User: What is the target, and where does the binder sit?

Target sequence: TMSTAGSGGRRWARVSRLVSFSASHRLHSNSLSNEENLKLFGKCNNPNGHGHNYKVVVTVHGEIDPVTGMVMNLTELKKYMEEAILKPLDHKNLDLDVPYFTGVVSTTENVAVYIWENLQKLLPVGVLYKVKVYETDNNIVVYKGE

Starting binder: SRELRRFRRAAREYFVPNGRRAWRAIGDPAELYRKMRAGVRMYARYKGVRLSEAQLDAIVQELFLEVLQ

Structure prediction before any mutation:
């Protein structure tokens, strides 16, 4: 039996979109001595930096719109990801070109937090579910805003 | 109404935790309010609940104040 207008029970879905960007960085904490940084980060502390081809999967969630059949217009999601991820990070040195990372070590974890925060500033509350960042195929971080 | 009361409870359970996560990122009350208002409007549409603008603002204001507590 069809429910009346205003009833719950509509279907929920999660939708993901992937983008990639390239950036260089150095793992260095201003809170540690040079010796401590070298011991902790090893080769990643090289003052000349190093780079990665990052992959980022952004997941949004909500009920499927019965008129459009979508959780979110993927063209709009693409635009938000361009603003939140590509424009600030692609072909950048994270530590030198991105002000956020002057006071925050540019670990994969903190890259995920940064992206999540940028997206949350652009999206309505309740839409953004997860940011997943691949620094390499083997080094992966998931952040859900918690 | 009964439908509206159900919606308010569901919205609270959904938007207070999500609002707190957004508050951490946004850090500006006016911007948080706008983003919460947009979220609640979308949620009402998905649940098939019609809200007047006044009803929407009343709900959002309640949730917003709880997030900031």
């Amino acid at each position: 039996t069809m429910s009346t207008a205003g009833s719950g029970g509509r279907r929920w879905a999660r939708v993901s979109r992937l983008v990639s960007f390239s950036a260089s960085h150095r793992l260095h904490s201003n809170s540690l001595s040079n010796e401590e940084n070298l011991k902790l980060f090893g080769k990643c502390n090289n003052p000349n930096g190093h780079g990665h081809n990052y992959k980022v999967v952004v997941t949004v969630h909500g009920e499927i719109d019965p008129v459009t059949g979508m959780v979110m217009n993927l063209t709009e999601l693409k635009k938000y990801m361009e603003e939140a991820i590509l424009k600030p990070l692609d072909h950048k040195n994270l530590d030198l070109d991105v002000p956020y990372f002057t006071g925050v070590v540019s670990t994969t974890e903190n890259v995920a937090v940064y992206i999540w925060e940028n997206l949350q500033k652009l999206l309505p509350v309740g839409v953004l579910y997860k940011v997943k960042v691949y620094e390499t195929d083997n080094n992966i971080v998931v952040y859900k805003g918690e | 109404s009964r439908e509206l009361r159900r919606f308010r409870r569901a919205a609270r359970e959904y938007f207070v935790p999500n609002g707190r996560r957004a508050w951490r990122a946004i850090g500006d009350p006016a911007e948080l309010y706008r983003k919460m208002r947009a979220g609640v409007r979308m949620y009402a549409r998905y649940k098939g609940v019609r809200l007047s603008e006044a009803q929407l603002d009343a709900i959002v204001q309640e949730l917003f104040l709880e997030v900031l507590q």

Reply: The target is mammalian 6-pyruvoyl tetrahydrobiopterin synthase. The 69-residue minibinder lays two helices across the target's P124–V127 loop, the helix before it, and a patch around W12, H61, E63 and D65. All structures and outcomes here are computed predictions, not laboratory measurements.

User: What do the binder swaps N18H and R41A do?

Reply: N18, in helix 1, rests on target G126, while R41, in helix 2, has no steady partner. Computed binding goes up, and both swaps are kept. H18 still touches G126 and A41 makes no lasting contact, so the contacts don't explain the gain.

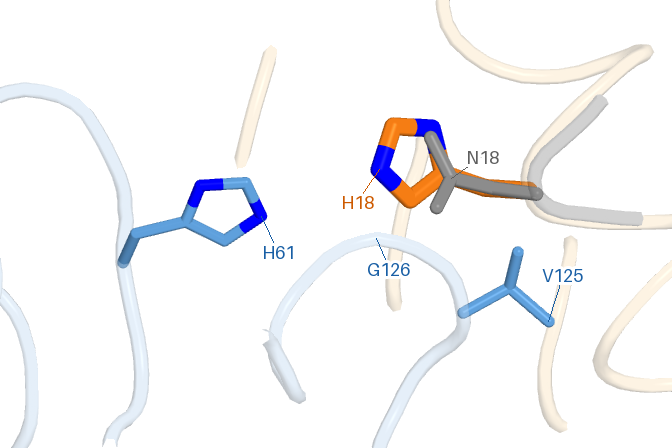
N18H near target H61, V125 and G126, with the old side chain gray, the new one orange and target residues blue. These views use one predicted model apiece and draw its polar contacts as dashes; the description keeps to bonds found in a majority of the models.

User: Building on that, what about K35R with A38R?

Reply: In helix 2, K35 touches target L122 and hydrogen-bonds to the backbones of K121 and V125, while A38 lies against P124. Computed binding goes down sharply, with no reliable placement for the binder. The arginines may crowd this loop, and neither is kept.

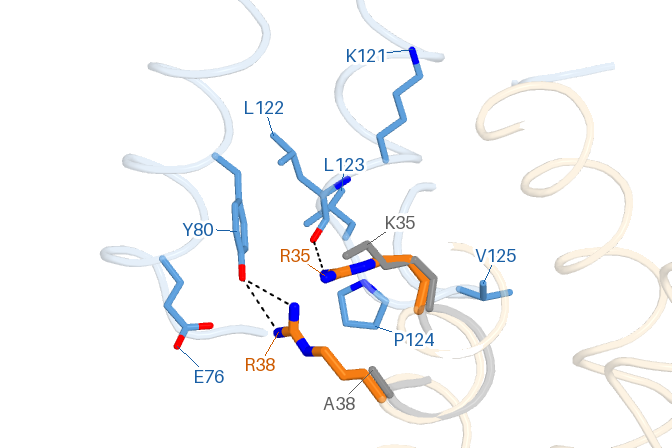
K35R and A38R with target E76, Y80 and K121 through V125.

User: And Y14Q with A22V?

Reply: In helix 1, Y14 touches target W12 and G126, hydrogen-bonding to H61 and the G126 backbone. A22 meets target Q120. This candidate sends computed binding far down and has no dependable pose. Losing the ring is a plausible cause, though valine could contribute.

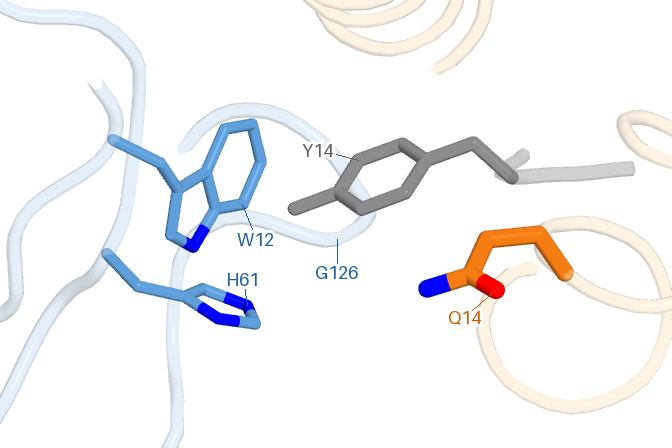
Y14Q beside target W12, H61 and G126.

User: What does A38R do alone?

Reply: It replaces the methyl group against target P124, and computed binding goes down. R38 keeps that contact and binder K35 gains target L123, but a long charged chain probably suits the proline less well. The steeper fall with K35R suggests that swap added harm.

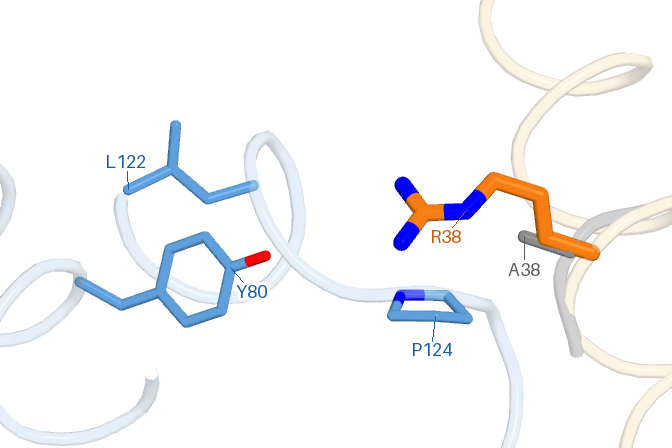
A38R near target Y80, L122 and P124.

User: How about M36F and R50H?

Reply: M36, in helix 2, leans on target V125, while loop residue R50 has no regular contact. Computed binding holds about level, so the best design so far stays. F36 also meets V125 and H50 remains free, suggesting that one hydrophobic side chain can stand in for another at 36.

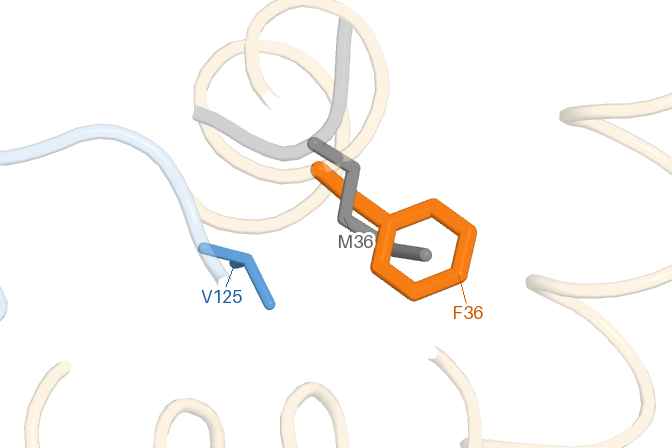
M36F beside target V125.

User: What happens with L32I?

Reply: L32, in helix 2, only grazes target V125. Computed binding goes down steeply, and the binder's position becomes uncertain. So faint a contact doesn't explain this; isoleucine's branching near the backbone might disturb the binder's own packing.

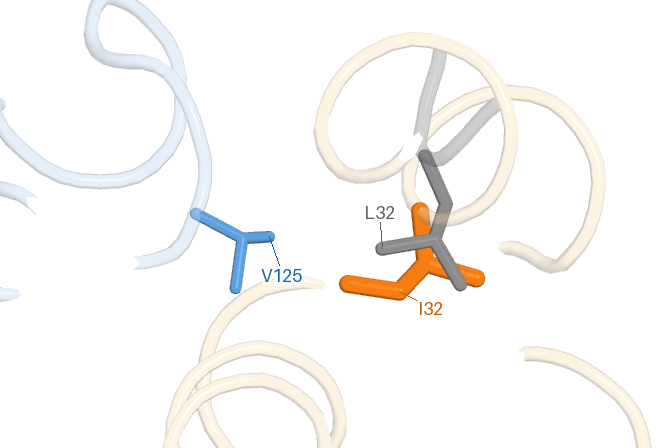
L32I near target V125.

User: And Y43Q with K47A?

Reply: Both lie in helix 2. Y43 has no steady contact in the best design so far, and K47 forms a salt bridge with target E63. Computed binding goes up, and both swaps carry forward. Q43 touches target M2 and W12, and A47's backbone hydrogen-bonds to target R10. Binder F7 and Y14 pick up the target's N-terminus, while binder M42 leaves P124. The new contacts may outweigh the lost bridge, but neither swap can be credited separately.

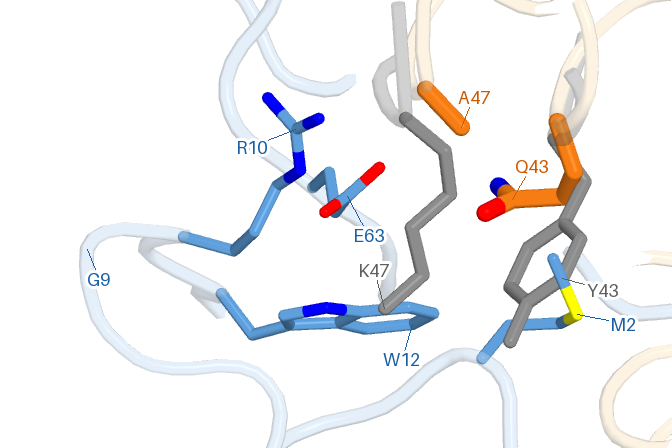
K47A and Y43Q with target M2, G9, R10, W12 and E63.

User: From there, what about A22T and M36F?

Reply: A22 sits against target Q120, and M36 against V125. Computed binding goes far down, leaving no trustworthy pose. Since F36 was tolerated earlier, suspicion falls on threonine, which is bulkier than alanine and less suited to helices.

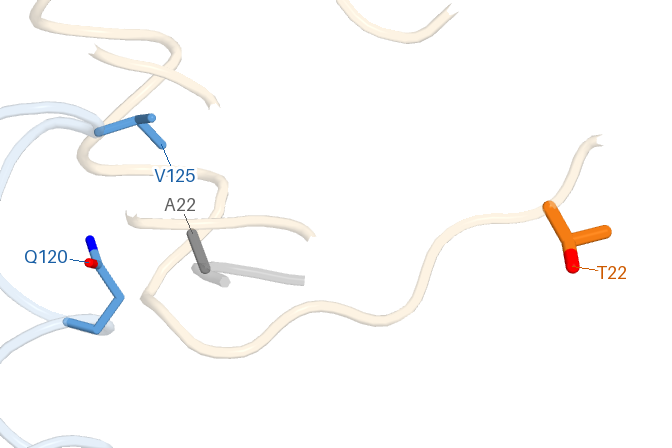
A22T overlaid on the earlier design's pose, with target Q120 and V125.

User: How do R21L and A25W fare?

Reply: In helix 1, R21 touches target G145 and E146, and A25 touches E117 and Q120. Computed binding goes down heavily. L21 meets target W116 and G145, and W25 spreads across the target's helix to Y143 and G145, but binder F7 and Y14 lose the N-terminus. The large ring may shift the binder, and removing a positive charge near E146 may also cost.

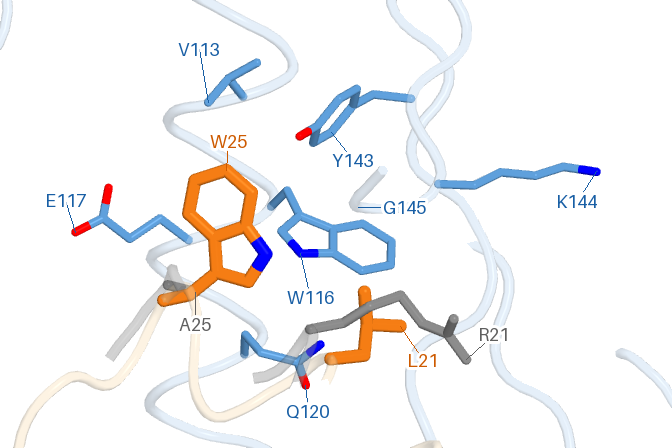
A25W and R21L with target V113, W116, E117, Q120 and Y143 through G145.

User: What about E31Y with G39M?

Reply: In helix 2, E31 brushes target K121, and G39 just reaches P124 and V125. Down goes computed binding, by a wide margin, with no clear placement. Methionine may not fit where glycine faces the loop, although tyrosine could share the blame.

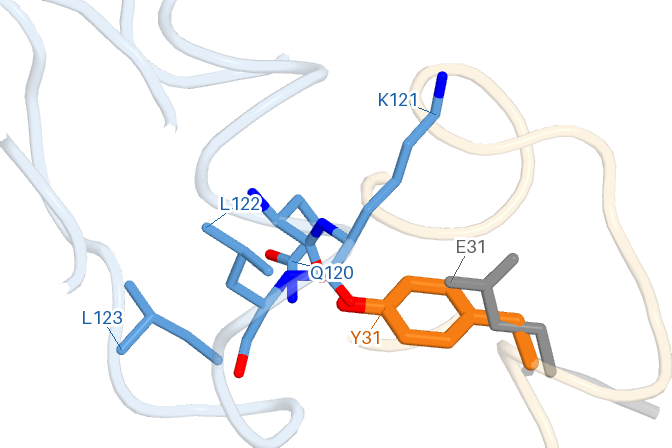
E31Y overlaid on the earlier design's pose, with target Q120 through L123.

User: And F15W with Y46K?

Reply: F15, in helix 1, lies on target V125, and Y46, in helix 2, on E63 and D65. Computed binding goes down sharply, and no reliable pose emerges. Lysine should suit those acids, so crowding by tryptophan seems likelier, though the pair can't settle it.

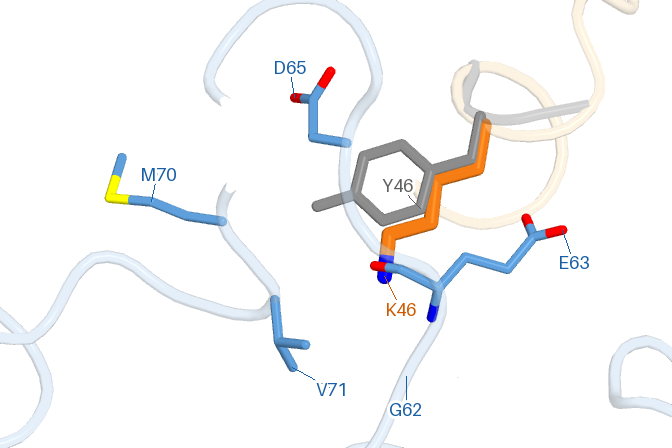
Y46K overlaid on the earlier design's pose, with target E63, D65, M70 and V71.

User: What do F7I and M36E do?

Reply: F7, in helix 1, touches target M2, and M36 touches V125. Computed binding goes down. I7 hardly reaches M2 and binder Y14 loses it, though Y46 gains a hydrogen bond to target V71's backbone. E36 stays on V125. Both thinner packing and a charge against valine could hurt.

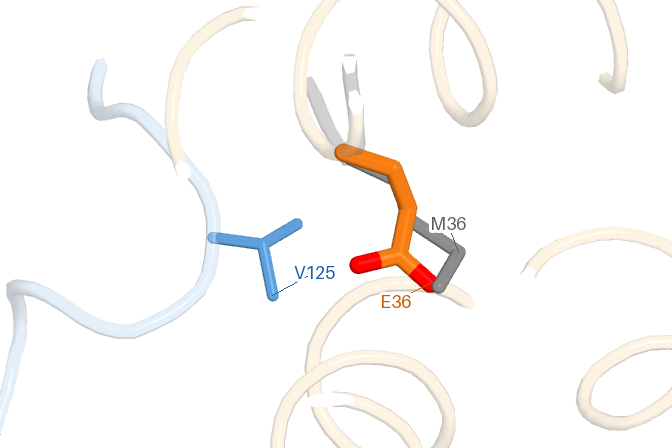
M36E beside target V125.

User: How about Y14Q with K35R?

Reply: Y14 now touches target T1 and M2 as well as W12, H61 and G126, while K35 holds K121, L122 and V125. Computed binding goes far down, and the binder cannot be placed with confidence. Either swap could disrupt its hold on the target's backbone.

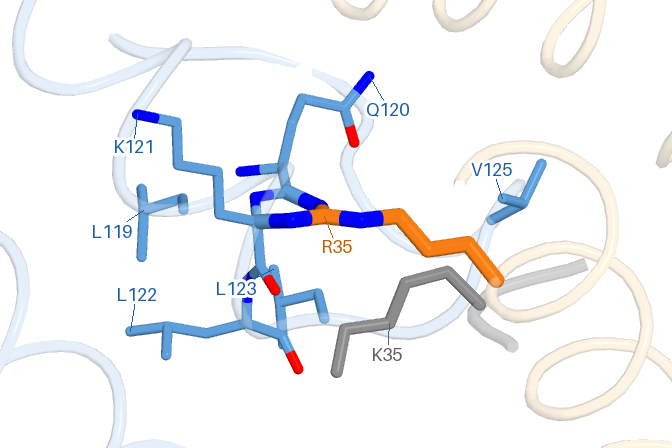
K35R with target L119 through L123 and V125.

User: And Y14Q alone?

Reply: This removes the same ring from target W12 and the hydroxyl that bonds to H61 and G126. Computed binding again goes down steeply, without a dependable pose, so this swap suffices. Glutamine can hydrogen-bond, but probably lacks the necessary reach and flat surface.

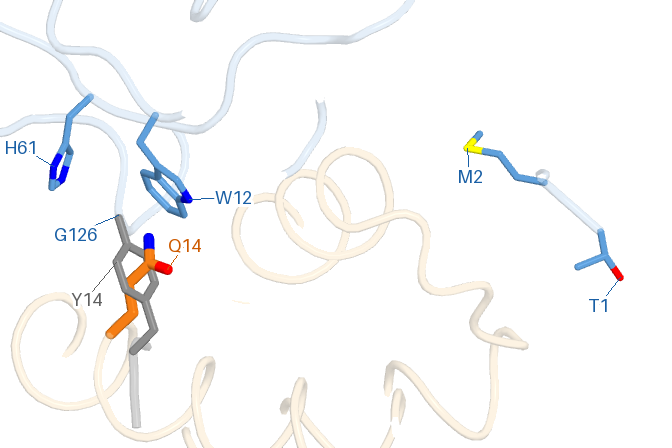
Y14Q with target T1, M2, W12, H61 and G126.

User: What does M36W do?

Reply: It enlarges the side chain on target V125, and computed binding goes down. W36 keeps the contact, but binder R24 loses its hydrogen bond to target G145's backbone. Tryptophan may be big enough to nudge the binder where phenylalanine was not.

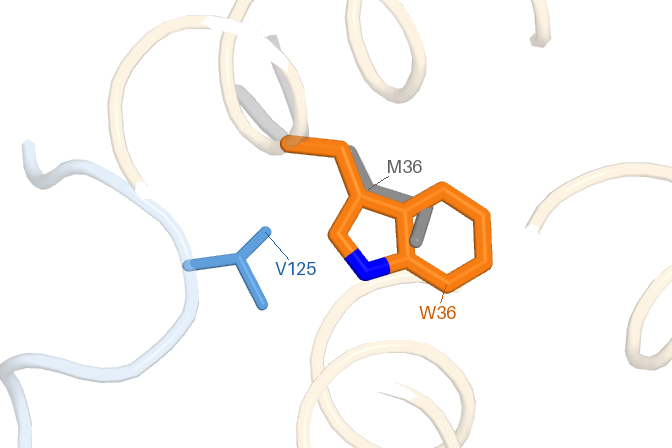
M36W beside target V125.

User: What about A38R on the best design so far?

Reply: A38 still rests on target P124. Computed binding goes down here too. R38 stays on the proline and binder K35 gains target L123, but binder A22 loses Q120, again suggesting a poorer fit for a long side chain.

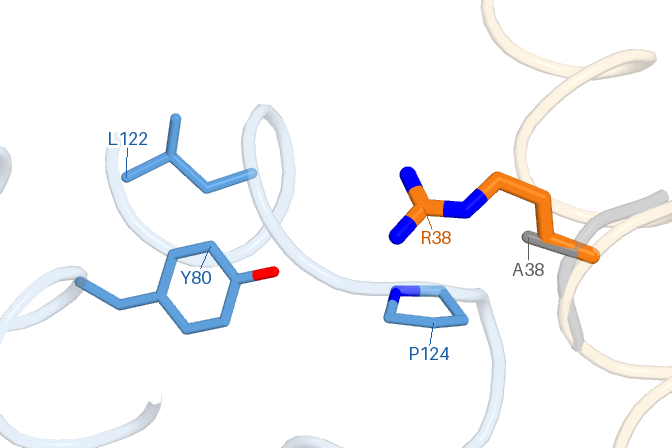
A38R with target Y80, L122 and P124.

User: And G39V with Q43W?

Reply: G39 skims target P124 and V125, and Q43 touches M2 and W12. This candidate takes computed binding far down and has no settled pose. Both candidates that enlarge G39 fare badly, hinting at tight space, but neither changes it alone.

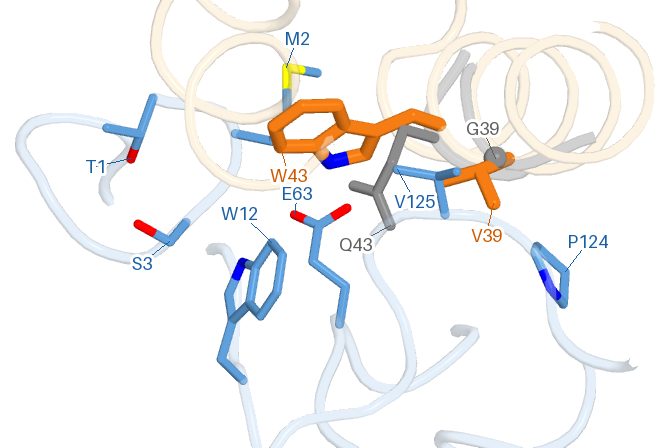
Q43W and G39V overlaid on the earlier design's pose, with target M2, W12, E63, P124 and V125.

User: What happens with Y46R?

Reply: Y46 lies against target E63 and D65. Computed binding goes up strongly, and the swap is kept. R46 retains both contacts, adds P66, forms a salt bridge with D65 and hydrogen-bonds to the backbones of E63 and V71. Binder Q43 also gains a hydrogen bond to E63. Arginine probably suits this acidic patch by combining positive charge with several hydrogen-bond donors.

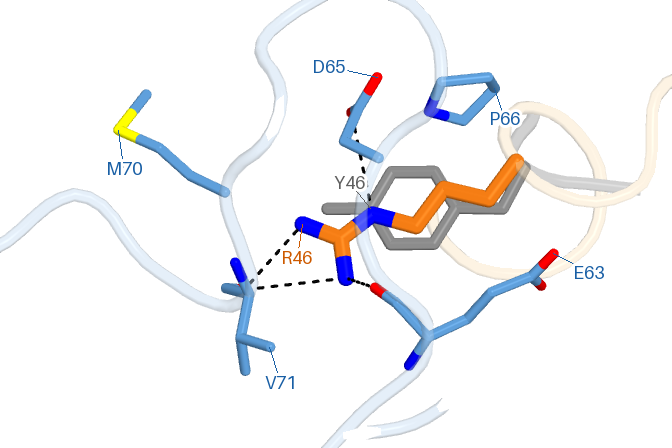
Y46R with target E63, D65, P66, M70 and V71.

User: And A10L with M36W?

Reply: A10, in helix 1, lightly brushes target M2, S3 and A5, while M36 sits on V125. Computed binding goes down a long way. L10 contacts A5 and W36 keeps V125, which explains little. M36W alone cost less on an earlier design, so leucine may add crowding.

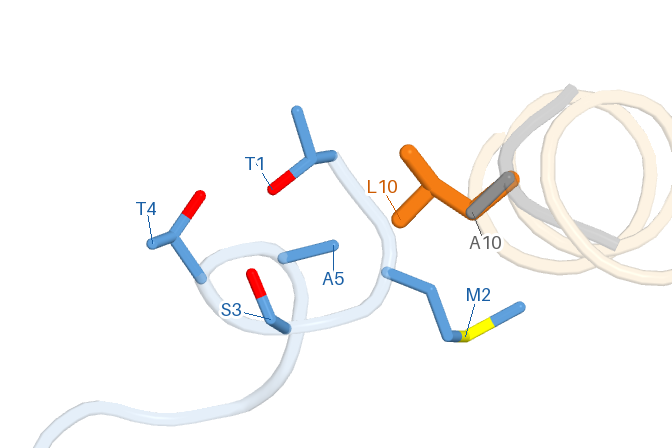
A10L with target T1 through A5.

User: Which design is best overall?

Reply: The one carrying N18H, R41A, Y43Q, Y46R and K47A. Its computed binding is far above the start's, and its interface is predicted with confidence.

Final sequence: SRELRRFRRAAREYFVPHGRRAWRAIGDPAELYRKMRAGVAMQARRAGVRLSEAQLDAIVQELFLEVLQ

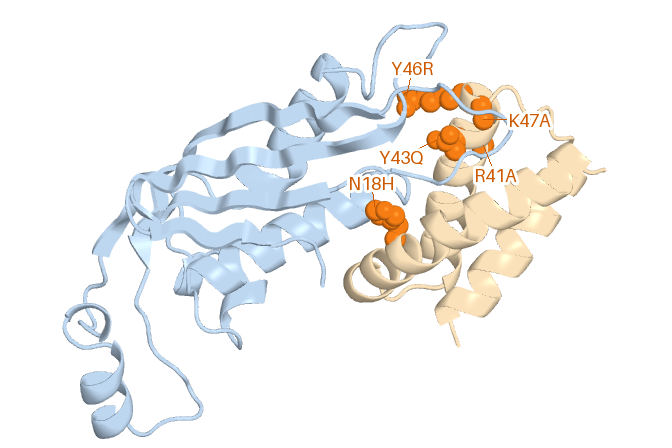
The final complex, with the target pale blue, the binder pale orange and side chains that differ from the start as orange spheres.

User: What does this target want from a binder?

Reply: The predictions favor tyrosine at binder position 14, against target W12, H61 and G126, and arginine at 46, engaging D65 and the nearby backbone. Glutamine at 43 with alanine at 47, and histidine at 18 with alanine at 41, are supported only as pairs.

Around target P124 and V125, they favor binder leucine at 32, alanine at 38 and a moderately sized hydrophobic residue at 36, such as methionine. Paired swaps also suggest keeping binder F15, R21, A22, A25, K35 and G39. They argue against removing the ring at 14, putting tryptophan or perhaps a charge at 36, and adding bulk where small residues face the target, even when that bulk makes more contacts.